# Tuning an antibody against the repressor ArsR2

The antibody in this run covers a mostly helical surface on ArsR2, an archaeal arsenical resistance operon repressor. The patch joins helices near the two ends of the sequence and mixes hydrophobic side chains with charged ones. All structures and binding effects here are a model's predictions, with no experiment behind them.

Target sequence: MRTDILKAMADETRLGILARLRKGEVCACKLPKLVGTTQPAVSQHLKVLSDSGLVQRRKEGTKRIYSLSPRGAKVLTAVSRW

Starting antibody Fv: VH: QVQLVQSGAEVKKPGSSVKVSCKASGGTISNYNISWVRQAPGQGLEWMGWILASVGIANYAQKFQGRVIITADESSNTAYMELNSLKSEDTAVYYCAKGEFGELTIEKASLFFYMDIWGQGTMVTVSS VL: DIVLTQTPLSLPVSLGDQASISCRSSQSLESRGGDLRLHWYLQKPGQSPKLLIYKGSNRASGVPDRFSGSGSGTDFTLKISRVEAEDLGVYFCSQALNFLTATFGAGTKLELK

Antibody residues are marked heavy or light and numbered sequentially along each chain. Each variant is made from, and compared with, the best design so far, called the template.

## Heavy L104Q

Heavy L104, in CDR-H3, rests on target L15 and A19 and has a backbone hydrogen bond to R22. What happens with glutamine here?

Result: The replacement is computed to be unfavorable. Glutamine keeps no stable contact with the target, probably because its polar amide suits this hydrophobic patch poorly.

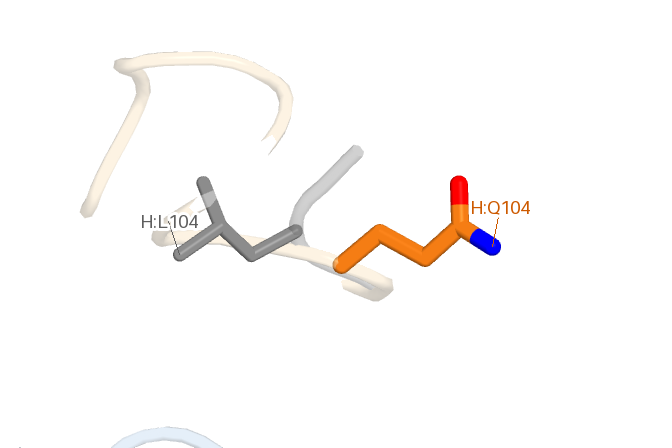
Heavy L104Q, with the old side chain gray and the new one orange; target residues, blue in the close-ups, are too distant to appear here. These views use one predicted model apiece and draw its polar contacts as dashes; a bond that most other predictions lack is treated as absent in the text.

## Heavy I106Q

Further along CDR-H3, heavy I106 lies against target A19 and R20. How does glutamine fare at this position?

Result: The computed effect is neutral. Glutamine keeps both contacts and hydrogen bonds to target K23, while heavy S110 gains a bond to target E12. The site seems to tolerate polarity, but the template stays.

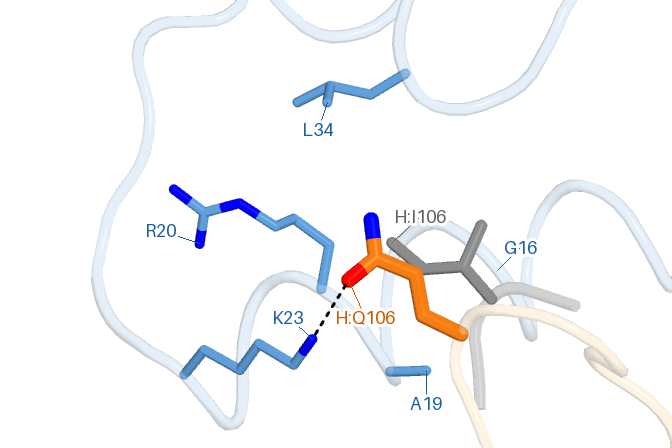
Heavy I106Q with target A19, R20 and K23.

## Light R32K

Light R32, in CDR-L1, leans on target E12. Does it matter which positive side chain sits here?

Result: Predicted binding hardly changes. Lysine makes a backbone hydrogen bond to E12, and keeping a positive charge near that glutamate may be enough.

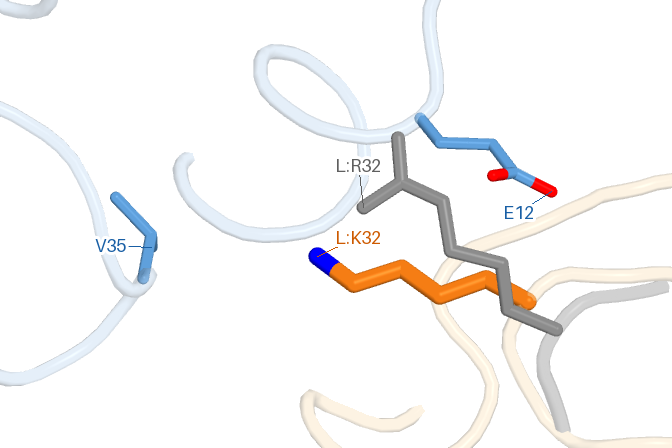
Light R32K with target E12 and V35.

## Heavy F101Y

Heavy F101, in CDR-H3, presses on target V79. What does adding a hydroxyl to its ring do?

Result: This variant is computed to be level with the template. Tyrosine still meets V79, and the hydroxyl finds no evident partner.

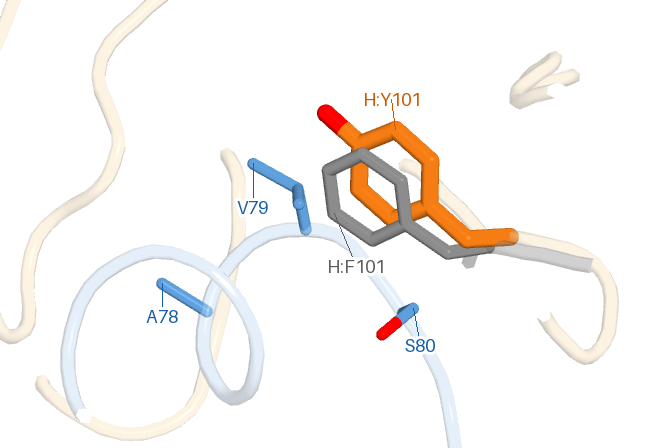
Heavy F101Y with target A78, V79 and S80.

## Heavy I106E

Heavy I106 is still in place against target A19 and R20. What about a negative charge?

Result: The replacement is computed to be neutral. Glutamate retains the packing and forms a salt bridge with target K23. Heavy V55 also reaches target A78, and light R32 bonds to target T13. The cost of stripping water from the charge may offset these gains.

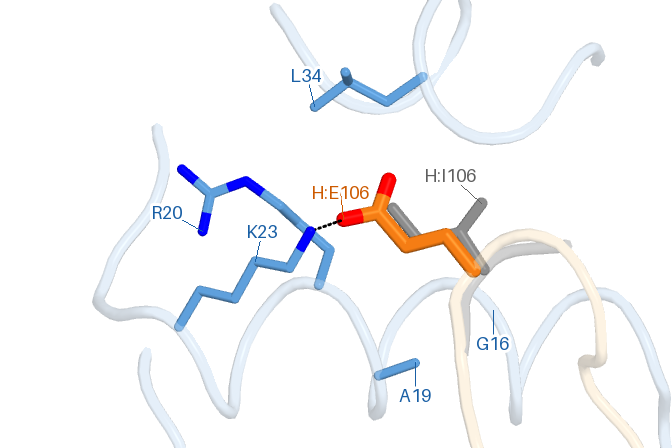
Heavy I106E with target A19, R20 and K23.

## Heavy L52R

Heavy L52, in CDR-H2, contacts target V79. How does a long, positive side chain compare?

Result: Arginine is computed to be strongly unfavorable. It lies against target A78 and bonds to its backbone, but brings its charge close to target R81. Heavy V55 and L111 also lose target V75 and V79, respectively. Repulsion and disturbed packing are plausible causes.

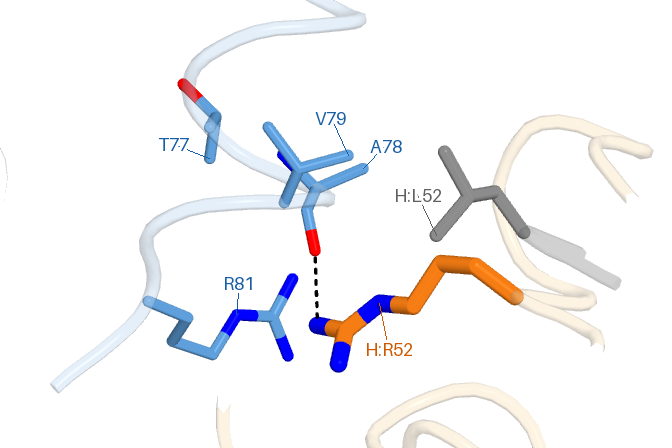
Heavy L52R with target A78, V79 and R81.

## Heavy L104W

Heavy L104 covers target L15 and A19, with its backbone bonded to R22. What follows from swapping in tryptophan?

Result: Binding is predicted to stay about the same. The ring spreads over target L15, L18, A19, R22 and L76, while heavy V55 loses target V75. Taken with the glutamine variant, this suggests that hydrophobic character matters here more than extra size.

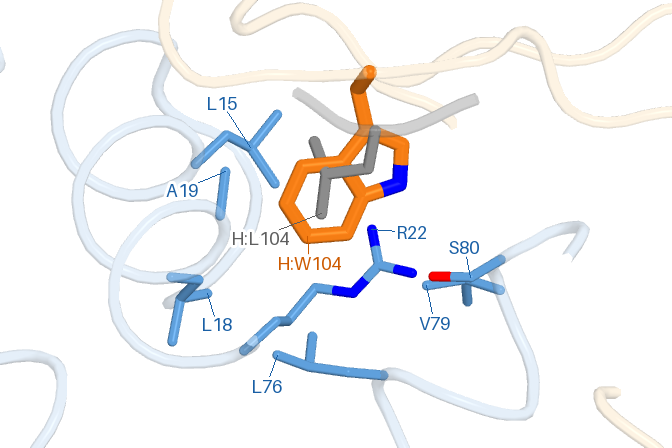
Heavy L104W with target L15, L18, A19, R22 and L76.

## Heavy A58F

Heavy A58, in CDR-H2, has no lasting contact with the target. What does a phenyl ring change?

Result: The computed outcome is a draw. Phenylalanine reaches target M1, and other contacts shuffle, with heavy L111 taking over target M9 from light F99. A chain end is often mobile, so touching it may be worth little.

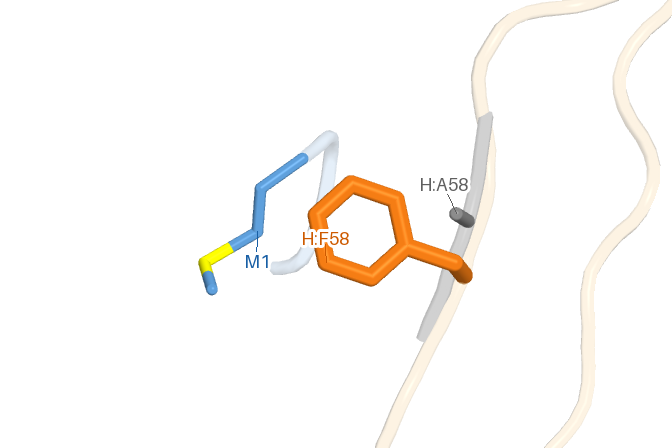
Heavy A58F with target M1.

## Light L100T

Light L100, in CDR-L3, sits against target L6. How does the smaller, more polar threonine do?

Result: This replacement is computed to be favorable, and the variant becomes the template. Threonine still touches L6. Heavy S110 bonds to target E12, light R32 bonds to target T13, and heavy V55 gains target A78, while heavy L52 eases off target V79. The smaller residue may let the antibody settle differently, though the same new contacts appeared in neutral variants and cannot fully explain the gain.

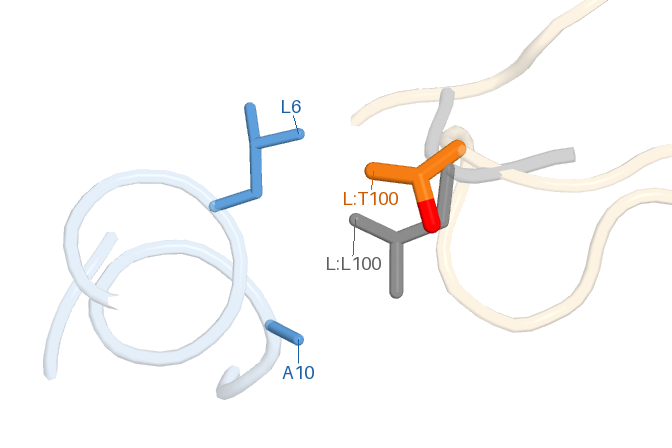
Light L100T with target L6 and A10.

## Heavy L52F

In the new template, heavy L52 only grazes target A78 and V79. What is the effect of a larger hydrophobic residue?

Result: Phenylalanine is computed to be unfavorable, despite packing against both residues. The contacts do not explain this, although the arginine result also fits a site that dislikes anything bigger than leucine.

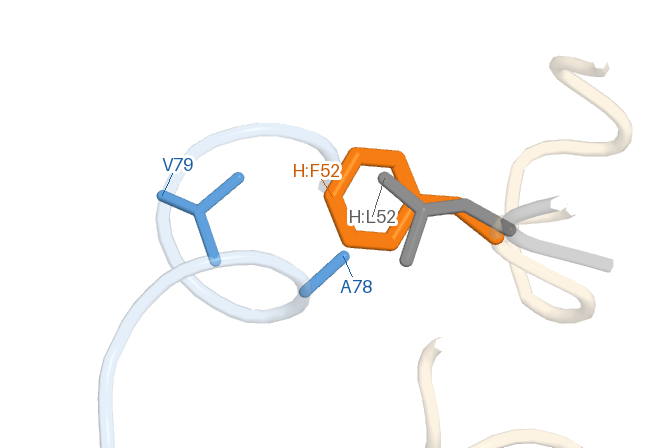
Heavy L52F with target A78 and V79.

## Heavy S110K

Heavy S110, in CDR-H3, hydrogen bonds to target E12. What if lysine faces that glutamate instead?

Result: The change is computed to be very unfavorable. Lysine forms no salt bridge and merely brushes E12 and L15, while light R32 loses its hydrogen bonds to target E12 and T13. The long side chain probably does not fit where serine did.

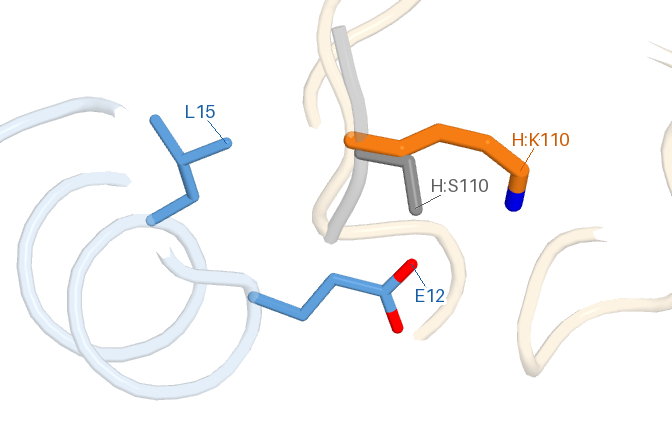
Heavy S110K with target E12 and L15.

## Heavy I106R

Heavy I106 now rests on target R20 and L34. How is a positive charge received here?

Result: The variant is computed to be unfavorable. Arginine bonds to the backbone of L34 but sits near target K23, and heavy S110 loses its bond to target E12. Since glutamine and glutamate were tolerated in the earlier template, charge repulsion is a likely cause.

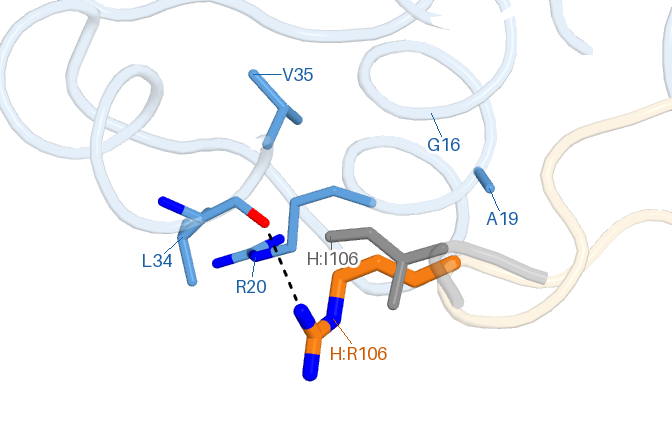
Heavy I106R with target A19, R20 and L34.

## Heavy S110F

Heavy S110 offers its hydroxyl to target E12. What does an uncharged aromatic residue do in its place?

Result: Phenylalanine is computed to be highly unfavorable. It makes only faint contact with target E12 and L15, and heavy V55 loses a backbone hydrogen bond to target R71. Like lysine, it adds bulk and gives up serine's bond, suggesting a need for a small polar residue.

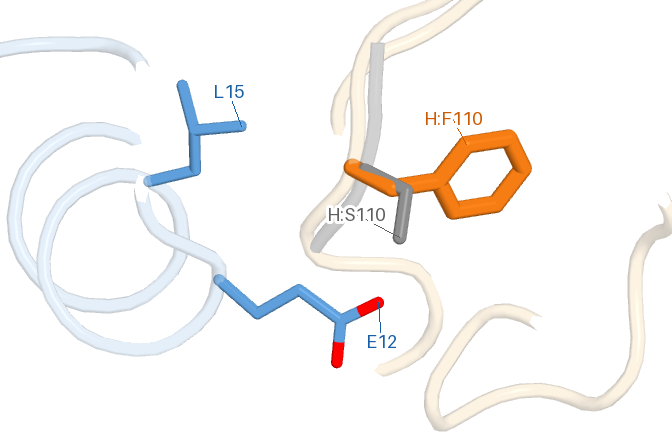
Heavy S110F with target E12 and L15.

## Light S31P

Light S31, in CDR-L1, just skims target E12. How does the loop respond to proline?

Result: The computed effect is unfavorable. Proline is equally peripheral, but heavy S110 loses target E12, and heavy V55 loses target R71 and A78. A constrained backbone may shift how the whole antibody sits.

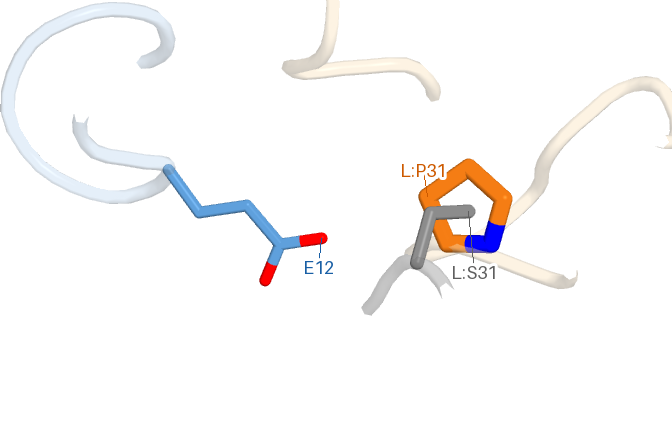
Light S31P with target E12.

## Heavy E103L

Heavy E103, in CDR-H3, is in marginal contact with target R81. What comes of trading its charge for leucine?

Result: Leucine is computed to be unfavorable by a wide margin. It scarcely reaches target W82. Heavy N31 gains a bond to R81, but heavy V55, light R32 and light T100 lose contacts with target R71, T13 and L6, respectively. The glutamate may attract R81 from a distance or help shape the loop.

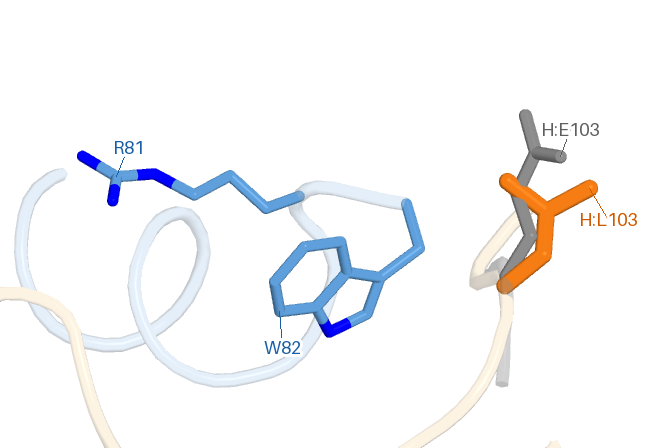
Heavy E103L with target R81 and W82.

## Heavy A109P

Heavy A109, in CDR-H3, touches target L15. What does proline do in this loop?

Result: It is computed to be favorable and is carried forward. Proline lies against target E12 instead, and its ring may steady the loop beside heavy S110, which bonds to the same glutamate.

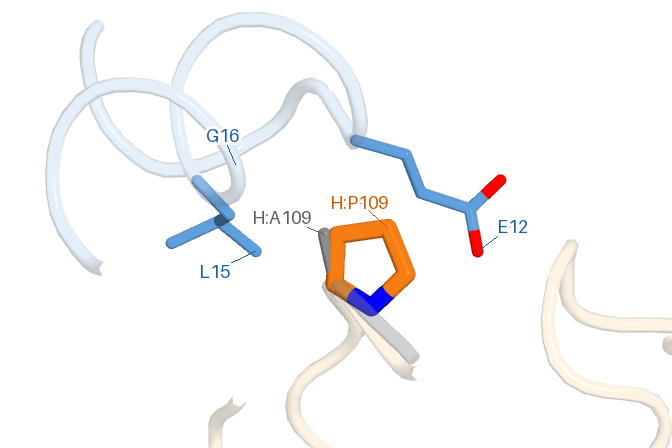
Heavy A109P with target E12, L15 and G16.

## The final design

The best design combines light L100T and heavy A109P. It is predicted to bind far better than the starting antibody, with a confidently modelled interface.

Final sequence: VH: QVQLVQSGAEVKKPGSSVKVSCKASGGTISNYNISWVRQAPGQGLEWMGWILASVGIANYAQKFQGRVIITADESSNTAYMELNSLKSEDTAVYYCAKGEFGELTIEKPSLFFYMDIWGQGTMVTVSS VL: DIVLTQTPLSLPVSLGDQASISCRSSQSLESRGGDLRLHWYLQKPGQSPKLLIYKGSNRASGVPDRFSGSGSGTDFTLKISRVEAEDLGVYFCSQALNFTTATFGAGTKLELK

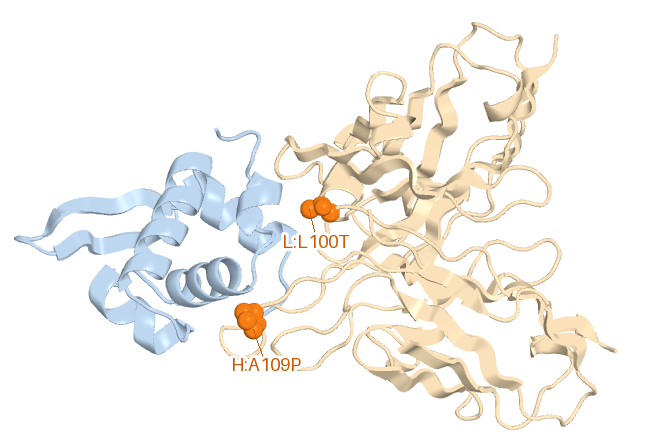
The final complex, with the target pale blue, the antibody pale orange, and the side chains of light T100 and heavy P109 as orange spheres.

## What this target wants

The predictions favor hydrophobic cover for the target's hydrophobic patches. Heavy W50, I57 and N59 join light F99 and T100 around target L6, with threonine preferred to leucine at light 100. Heavy L104 and L111 cover target L15, and leucine or tryptophan serves at heavy 104. Target V79 accepts either phenylalanine or tyrosine at heavy 101, while heavy L52 and V55 lie against target A78.

The charged sites are predicted to want carefully placed partners. Target E12 takes salt bridges from light R32 and R37, a hydrogen bond from the small heavy S110, and packing from heavy P109. Near target R81, the predictions favor keeping acidic residues: heavy E100 forms the salt bridge, and heavy E103 matters despite its slight contact.

They disfavor arginine near target K23 or R81, bulk at heavy 52 or 110, glutamine at heavy 104, and proline at light 31. Added contacts alone do not reliably improve predicted binding.